Target, a coenzyme Q-binding protein COQ10 START domain-containing protein from Nitrososphaerota: MPQFSFEKTSTASRDAVYRVFSDYENYQRTSPEFFPSIRIRSVRNNVAVVEEHMNLGDEEFVIMAKHVTDEPVLHDVYVIGGDAKGSHIQEQFIETPEGTKILVDVDLKLKGKMKLGGMFSKNRYQENYEEILDNFIKIAEN

Starting design, a minibinder of 74 residues: SFEEFLEAITQYAVEEFGLTDDEEAALREILADFTPGDFDVVETEQDLRDYLEFFANDARRGAAREAAARARRQ

Predicted starting complex, target first:
Amino acid sequence: MPQFSFEKTSTASRDAVYRVFSDYENYQRTSPEFFPSIRIRSVRNNVAVVEEHMNLGDEEFVIMAKHVTDEPVLHDVYVIGGDAKGSHIQEQFIETPEGTKILVDVDLKLKGKMKLGGMFSKNRYQENYEEILDNFIKIAEN
Amino acid sequence: SFEEFLEAITQYAVEEFGLTDDEEAALREILADFTPGDFDVVETEQDLRDYLEFFANDARRGAAREAAARARRQ
């Protein structure tokens, strides 16, 4: 099962970066090629259940995602249904003198033939996800 | 029991969303590895219906993939 981690930096404040990264309502508008569809199912306090269609690695994932927020420091996404159920993404936001550092940890739970191609699929999945987050950083910096 | 709960929601979903036998089978495969904790986000009847609608659509996609695979083997 692919696990990968990486970090990003931004000159924007931690609050500004956090707001963009955790703005699941607008993922379709800001990154339509990667999020063709977003449907919010419920929001209660810091927990949201969101149906997401995602294009990663030339594959469409249809998931039910649980977004758990601890603003402005943590954003967790748990895949609770659909493709890759059991996967987890954690984004940690750290204030720095230059702006913000974002630590990203991804644990994908793949099944079937997706699991067989994990090494090559992992590289493509990480590249696409980093593209999304780079776009979010650009938005936060403007 | 949780097993009885899963059976009840499966029958509910079949009737509510008009699932075929193949789609019902796919839904049962999806739910087979679920635990009670997977329903912690469900607080209301509307939550449950919305949750089951997602899994019914997931089951339809799974049944369609299996039907396509069968056609290729002919």
């Amino acid at each position: 099962m692919p696990q990968f981690s990486f970090e990003k930096t931004s000159t924007a404040s931690r609050d500004a970066v956090y707001r963009v990264f955790s703005d699941y309502e607008n993922y379709q508008r800001t990154s339509p090629e990667f999020f063709p569809s977003i449907r919010i199912r419920s929001v209660r306090n810091n927990v949201a259940v969101v149906e997401e269609h995602m294009n990663l690695g030339d594959e469409e994932f249809v998931i039910m995602a649980k977004h758990v927020t601890d603003e402005p420091v943590l954003h967790d996404v748990y895949v609770i249904g659909g493709d890759a159920k059991g996967s987890h993404i954690q984004e940690q936001f750290i204030e720095t003198p230059e702006g913000t550092k974002i630590l990203v940890d991804v644990d994908l739970k793949l099944k079937g033939k997706m699991k067989l191609g994990g090494m090559f699929s992992k590289n493509r999945y990480q590249e696409n996800y980093e593209e999304i987050l780079d776009n979010f950083i650009k938005i936060a910096e403007n | 029991s949780f097993e009885e709960f899963l059976e009840a929601i499966t029958q509910y979903a079949v009737e509510e969303f008009g699932l075929t036998d193949d789609e019902e089978a796919a839904l049962r495969e999806i739910l087979a590895d679920f635990t009670p904790g997977d329903f912690d986000v469900v607080e209301t009847e509307q939550d449950l219906r919305d949750y089951l609608e997602f899994f019914a659509n997931d089951a339809r996609r799974g049944a369609a993939r299996e039907a396509a695979a069968r056609a290729r083997r002919q």

The site lies across several target strands and neighbouring loops. Its nonpolar part includes Val49, Val62, Ile63, Met64 and Ile80, together with Gly81 and Gly82, and is met by binder Tyr51, Phe54 and Arg61 from helix 4 and Val41 from a loop. Its basic residues form salt bridges with acidic ones on the binder: target Arg41 with Glu53, Arg44 with Glu43 and Asp47, Lys85 with Asp38, and Lys111 with Asp33. All structures and binding outcomes here are computed predictions, not measurements. Each variant is made from and compared with the baseline, the best design up to that point.

Mutating binder Phe54 to Gln, in helix 4, makes predicted binding much weaker. The phenyl ring lies against target Glu51, Val62, Ile63, Met64, Gly81 and Gly82, whereas the glutamine variant cannot be placed reliably on the target. A flexible polar amide is probably a poor substitute for a flat ring on this largely nonpolar surface. Phe54 stays.

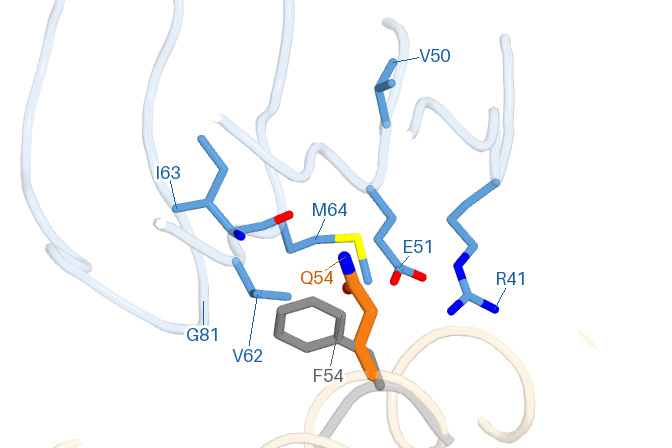
Phe54 to Gln is laid onto the earlier design's pose, with the old side chain in gray, the new one in orange and target residues, including Glu51, Val62, Ile63 and Met64, in blue. The close-ups each come from a single predicted structure, whose polar contacts are dashed; only those that persist from model to model count as bonds in the text.

With Tyr51 changed to Trp, one turn earlier in the same helix, the design ranks far lower. The tyrosine rests on target Met64 and Ile80, and its replacement leaves the binding arrangement uncertain. The larger indole may not fit the available space, which suggests that aromatic character alone is insufficient. The baseline is unchanged.

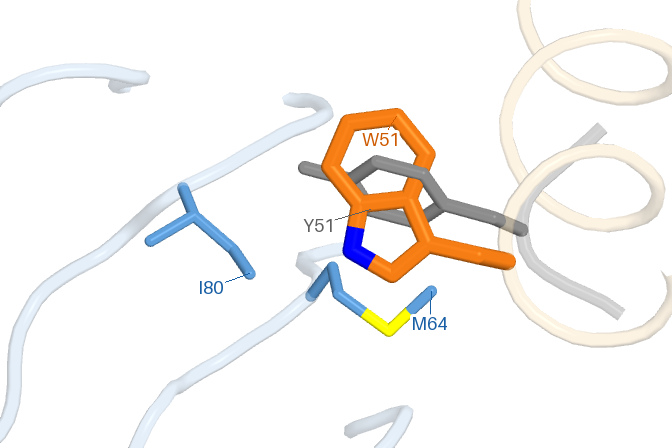
Binder Tyr51 to Trp is shown beside target Met64 and Ile80.

The loop mutation Phe34 to Asp underperforms in silico. Phenylalanine lies against target Lys85, and aspartate exchanges that contact for a salt bridge to the same residue. Lysine offers a hydrocarbon stem as well as a charged tip, and covering the stem may be worth more than adding a charge partner where binder Asp38 already supplies one. The mutation is dropped.

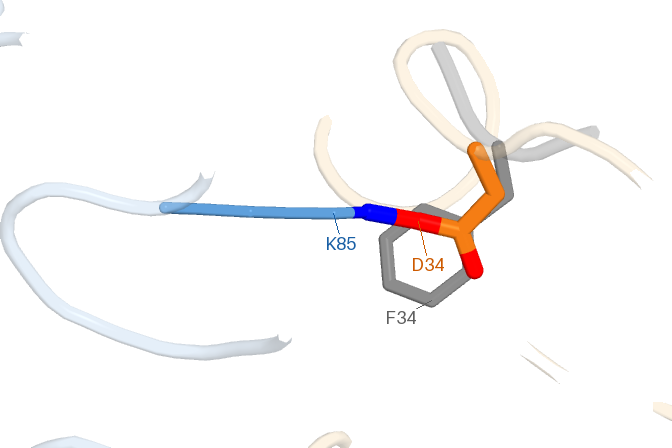
Binder Phe34 to Asp is shown with target Lys85.

Changing Asp50 to Gln in helix 4 leaves the ranking about the same. Either side chain only grazes target Arg41, so removing the negative charge appears to have little to disturb in this design. The starting sequence remains the baseline.

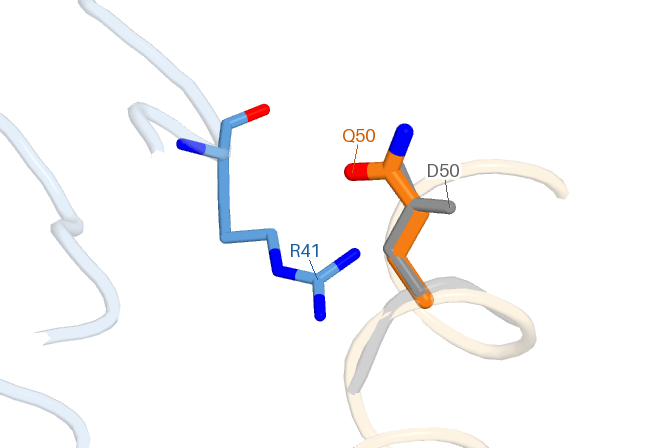
Binder Asp50 to Gln appears next to target Arg41.

When loop residue Phe34 is mutated to Tyr, the modelled interface improves. The ring stays against target Lys85, and new contacts appear elsewhere: binder Asp33 makes a backbone hydrogen bond to that lysine, Asp38 settles against it, and Tyr51 hydrogen bonds to the backbone of target Ile80. The added hydroxyl has no evident partner of its own, so the benefit may come from better seating of the surrounding interface. Tyr34 is carried forward.

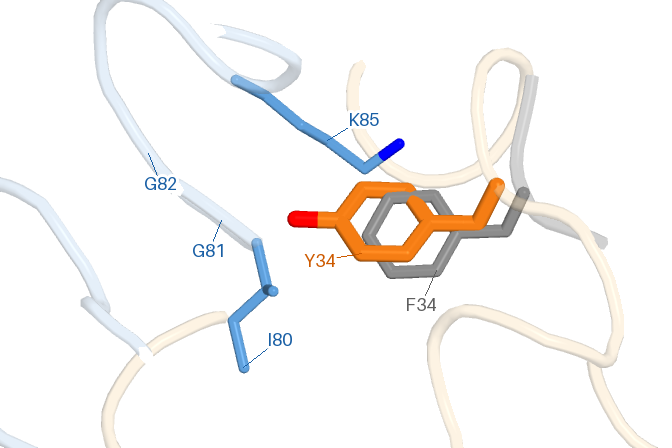
Binder Phe34 to Tyr is drawn with target Ile80, Gly81, Gly82 and Lys85.

Arg61 to Glu, in helix 4, is inferior by the score to this new baseline. Arginine leans on target Val62, while glutamate finds no lasting partner. Binder Asp38 also loses its close fit against target Lys85. These losses seem to outweigh a new hydrogen bond from Tyr34 to the backbone of target Ile80 and relief of the like-charge approach between binder Asp58 and target Asp83. Arg61 is retained.

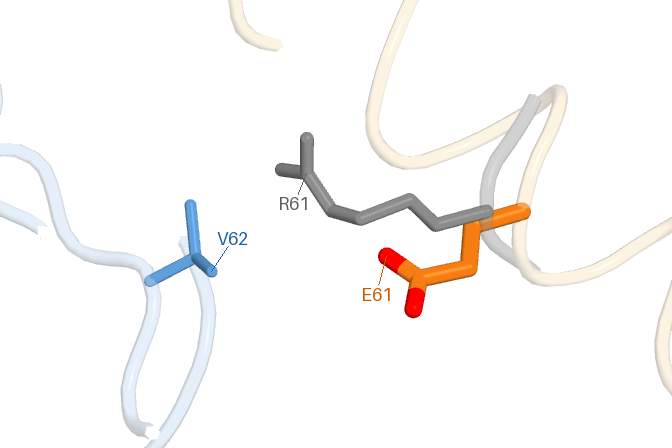
Binder Arg61 to Glu is shown near target Val62.

Predicted binding is far weaker after mutation of Asp38 to Gln in helix 3. Aspartate both lies against target Lys85 and forms a salt bridge with it, but the neutral amide offers only a hydrogen bond. Binder Asp33 picks up a salt bridge to the lysine and Tyr34 bonds to the backbone of target Ile80, while Val41 loses contact with Ile80 and Tyr51 loses its hydrogen bond there. A charge pair made from position 38 thus appears hard to replace, and Asp38 stays.

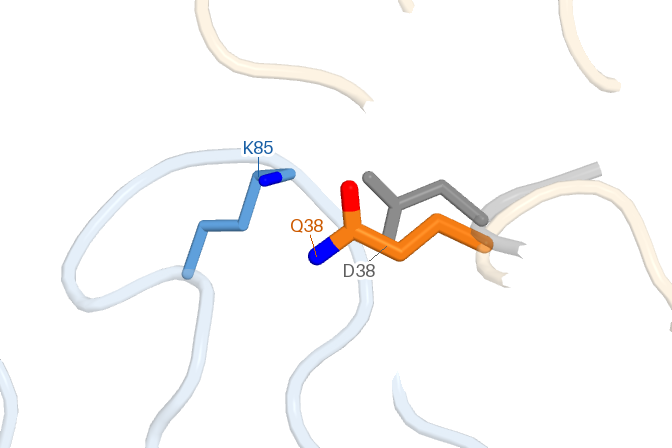
Binder Asp38 to Gln is drawn alongside target Lys85.

On changing Asp33 to Leu in helix 2, the modelled interface deteriorates sharply. The salt bridge to target Lys111 and the backbone hydrogen bond to target Lys85 give way to simple packing against Lys111. Binder Arg65 also comes close to the similarly charged target Lys113. Nonpolar contact apparently cannot stand in for an acid among these lysines, and the variant is set aside.

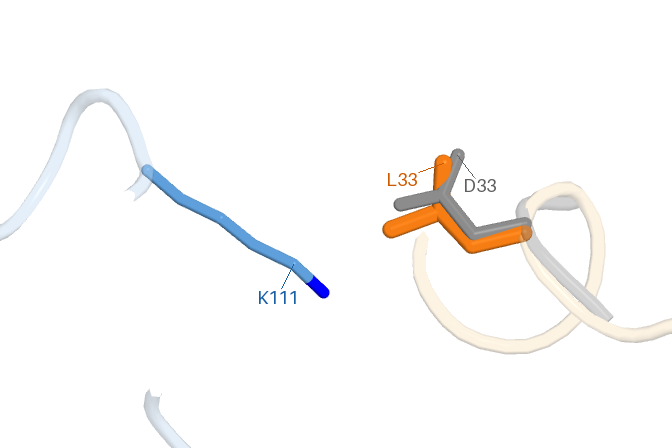
Binder Asp33 to Leu is shown with target Lys111.

The helix 4 variant Phe55 to Leu performs about as well as the baseline in silico. Although Phe55 touches target Gly81 in the starting design, it has no persistent target contact in the current baseline, and neither does leucine. The backbone hydrogen bond from binder Asp33 to target Lys85 disappears at little apparent cost, hinting that it is not the main loss in the preceding variant. Phe55 is kept.

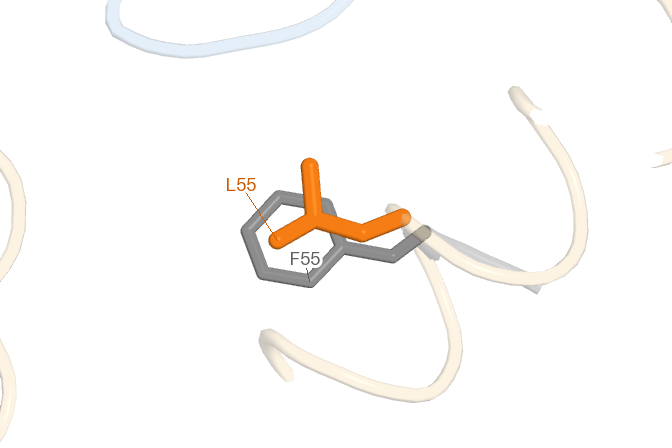
Binder Phe55 to Leu is shown with no target residue near enough to draw.

Mutation of the binder's loop residue Val41 to Trp gives stronger predicted binding. Valine contacts target Val49, Lys66 and Ile80. Tryptophan keeps Val49 and Ile80, gives up Lys66, reaches target Ser42 and adds a backbone hydrogen bond to target Arg44. The broad indole plausibly covers this strand surface more fully, enough to offset loss of the salt bridge between binder Glu53 and target Arg41. The baseline now carries Tyr34 and Trp41.

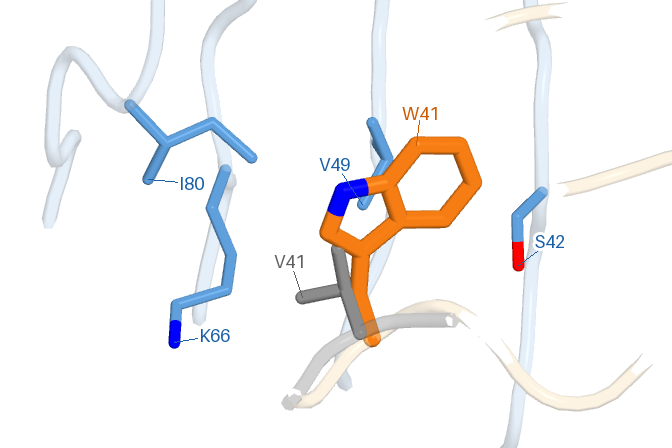
Binder Val41 to Trp appears among target Ser42, Val49, Lys66 and Ile80.

Trp41 to Met, at the same position, ranks much lower. Methionine preserves the backbone hydrogen bond and touches target Arg44, Val47 and Val49, but no longer Ser42 or Ile80. Binder Tyr51 loses its hydrogen bond to Ile80 and Asp50 its packing against target Arg41, and new salt bridges from Glu53 to target Arg39 and Arg41 do not compensate. The shape and reach of the ring therefore seem to matter beyond hydrophobicity or the backbone bond. Trp41 remains.

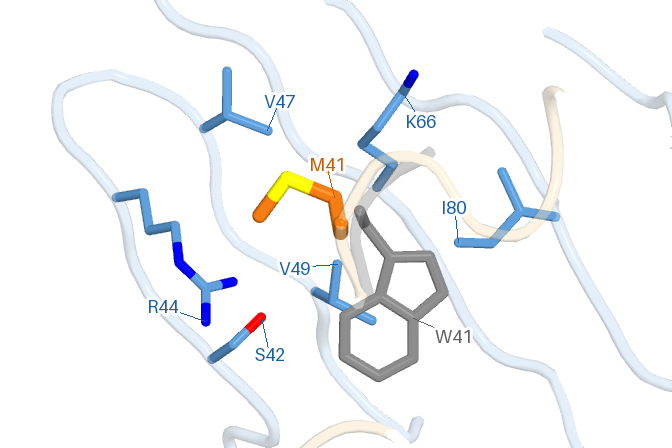
Binder Trp41 to Met is drawn with target Ser42, Arg44, Val47, Val49 and Ile80.

Arg61 to Glu, now made on the Trp41 baseline, leaves predicted binding essentially unchanged. As before, contact with target Val62 vanishes, binder Tyr34 bonds to the backbone of target Ile80, and binder Asp58 is no longer close to target Asp83. This time no packing is lost at binder Asp38, which may account for the milder result, though the contacts do not settle the matter. The mutation is not adopted.

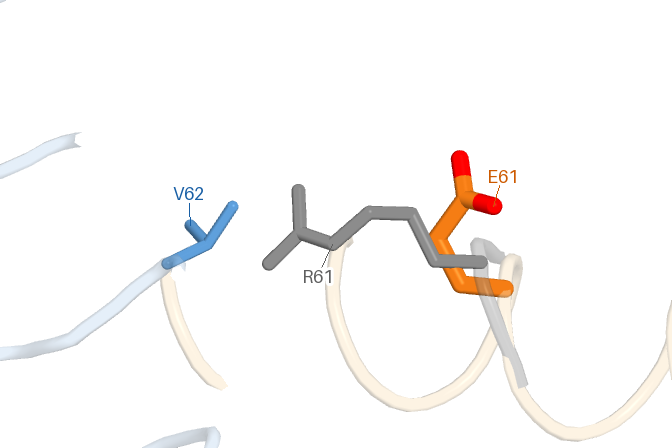
Binder Arg61 to Glu appears beside target Val62.

The variant with Arg61 changed to Lys underperforms in silico. The positive charge is preserved, but lysine only brushes target Val62, where arginine rests firmly. Reduced contact is at best a partial explanation, because glutamate loses that contact on the same baseline without a clear penalty. Arg61 again stays.

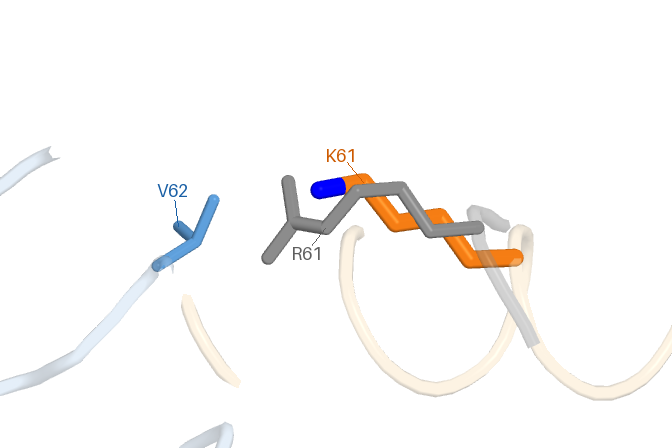
Binder Arg61 to Lys is shown with target Val62.

Asp50 to Ala, in helix 4, is superior by the score. In the current baseline the aspartate lies against target Arg41 and forms a salt bridge with it. Alanine keeps the packing, and the salt bridge passes back to binder Glu53. A small side chain that favors helices may support helix 4 while leaving the arginine room to pair elsewhere. Charge removal alone is a less likely cause, given the neutral result with glutamine, although that comes from an earlier baseline. Ala50 joins Tyr34 and Trp41.

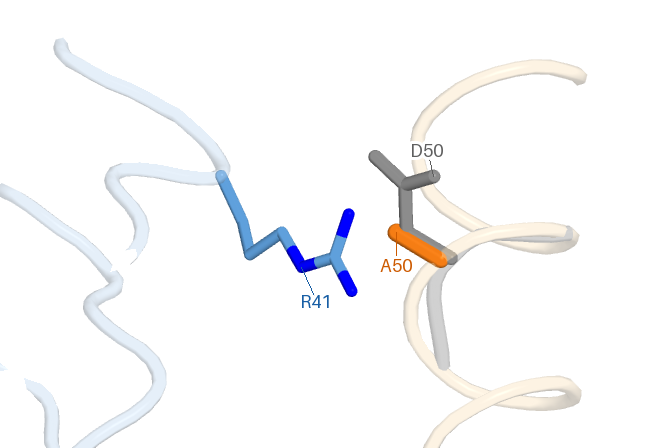
Binder Asp50 to Ala is drawn next to target Arg41.

Mutating Glu53 to Arg in helix 4 produces a design that ranks about level with the baseline. The salt bridge to target Arg41 is lost, and the new side chain makes no stable target contact. Binder Trp41 trades target Ile80 for target Arg41, Tyr51 loses its hydrogen bond to Ile80, and Tyr34 gains one to the backbone of target Gly82. The Glu53 bridge seems dispensable or readily compensated, so it is unlikely to explain the benefit of Ala50 by itself. Glu53 is retained.

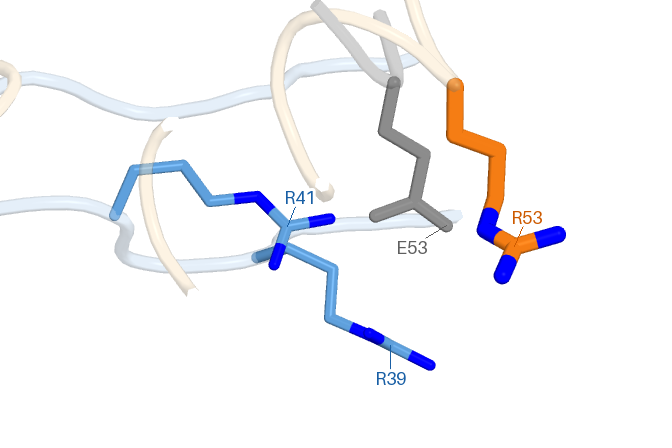
Binder Glu53 to Arg is shown near target Arg39 and Arg41.

With Phe54 mutated to Val in helix 4, the modelled interface deteriorates greatly. Valine still touches target Glu51 and Met64 but falls short of Val62, Ile63, Gly81 and Gly82, and binder Arg61 also parts from Val62. Taken with the glutamine variant, this suggests that the patch needs a side chain that is broad as well as nonpolar. The baseline keeps Phe54.

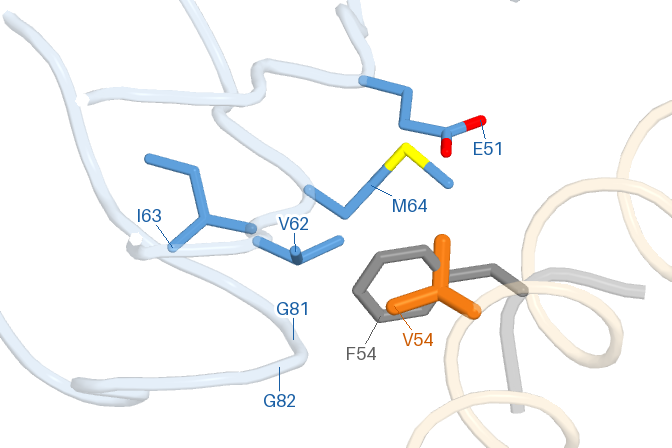
Binder Phe54 to Val appears with target Glu51, Val62, Ile63, Met64, Gly81 and Gly82.

The loop mutation Trp41 to Asp is far inferior by the score. Aspartate touches target Val49 and Lys66 and forms a salt bridge with the latter, but gives up target Ser42, Ile80 and the backbone hydrogen bond to Arg44. Binder Tyr51 loses both its contact with target Met64 and its bond to Ile80, while Glu53 gains a salt bridge to target Arg39. As at position 34, new charge pairs appear not to repay the loss of aromatic packing. The variant is discarded.

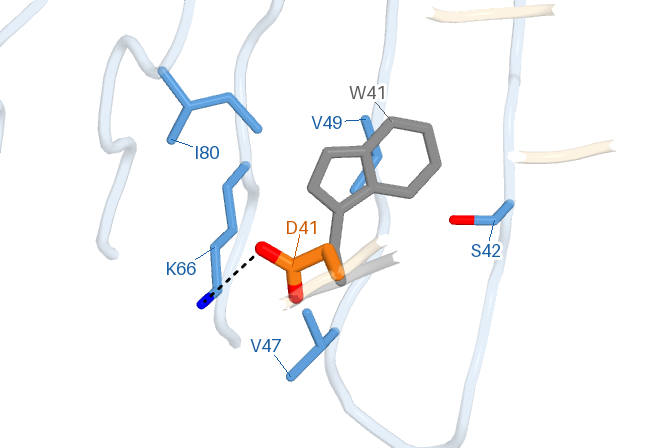
Binder Trp41 to Asp is drawn among target Ser42, Val47, Val49, Lys66 and Ile80.

The best design overall combines Phe34 to Tyr, Val41 to Trp and Asp50 to Ala. It ranks far higher than the starting design, and its interface is predicted with confidence.

Its sequence is: SFEEFLEAITQYAVEEFGLTDDEEAALREILADYTPGDFDWVETEQDLRAYLEFFANDARRGAAREAAARARRQ

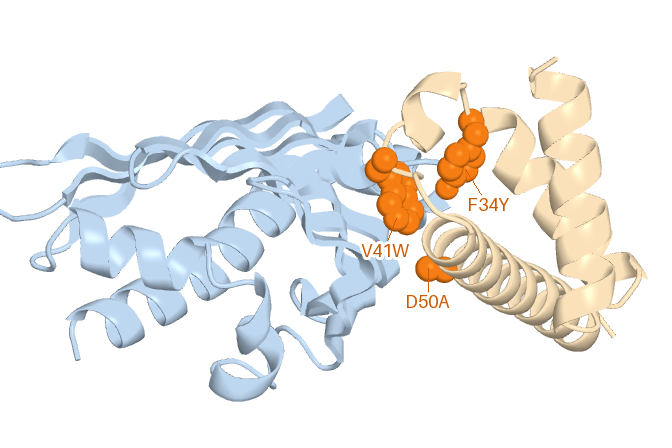
The whole final complex is shown with the target in pale blue, the binder in pale orange and the side chains that differ from the start as orange spheres.

Against this target, the predictions favor aromatic coverage of the nonpolar strand surface, supported by acids facing the loop lysines. The aromatic positions on the binder are Phe54, spanning target Val62 to Met64 and the glycine pair; Tyr51, resting on target Met64 and bonding to the Ile80 backbone; Trp41, covering target Ser42, Val49 and Ile80; and Tyr34, lying against target Lys85. Binder Asp33 and Asp38 supply the favored negative charges opposite target Lys111 and Lys85. Binder Glu43 and Asp47 pair with target Arg44, though no variant tests them. Alanine is preferred at position 50, and arginine at 61 equals or exceeds its tested replacements, while positions 53 and 55 each tolerate the change tried.

The predictions disfavor a small or polar residue at binder position 54, a larger ring at 51, a flexible or acidic replacement for the tryptophan at 41, and loss of the charge at 33 or 38. They also argue against giving up a well-seated ring to gain a salt bridge, even at a site with so many basic residues.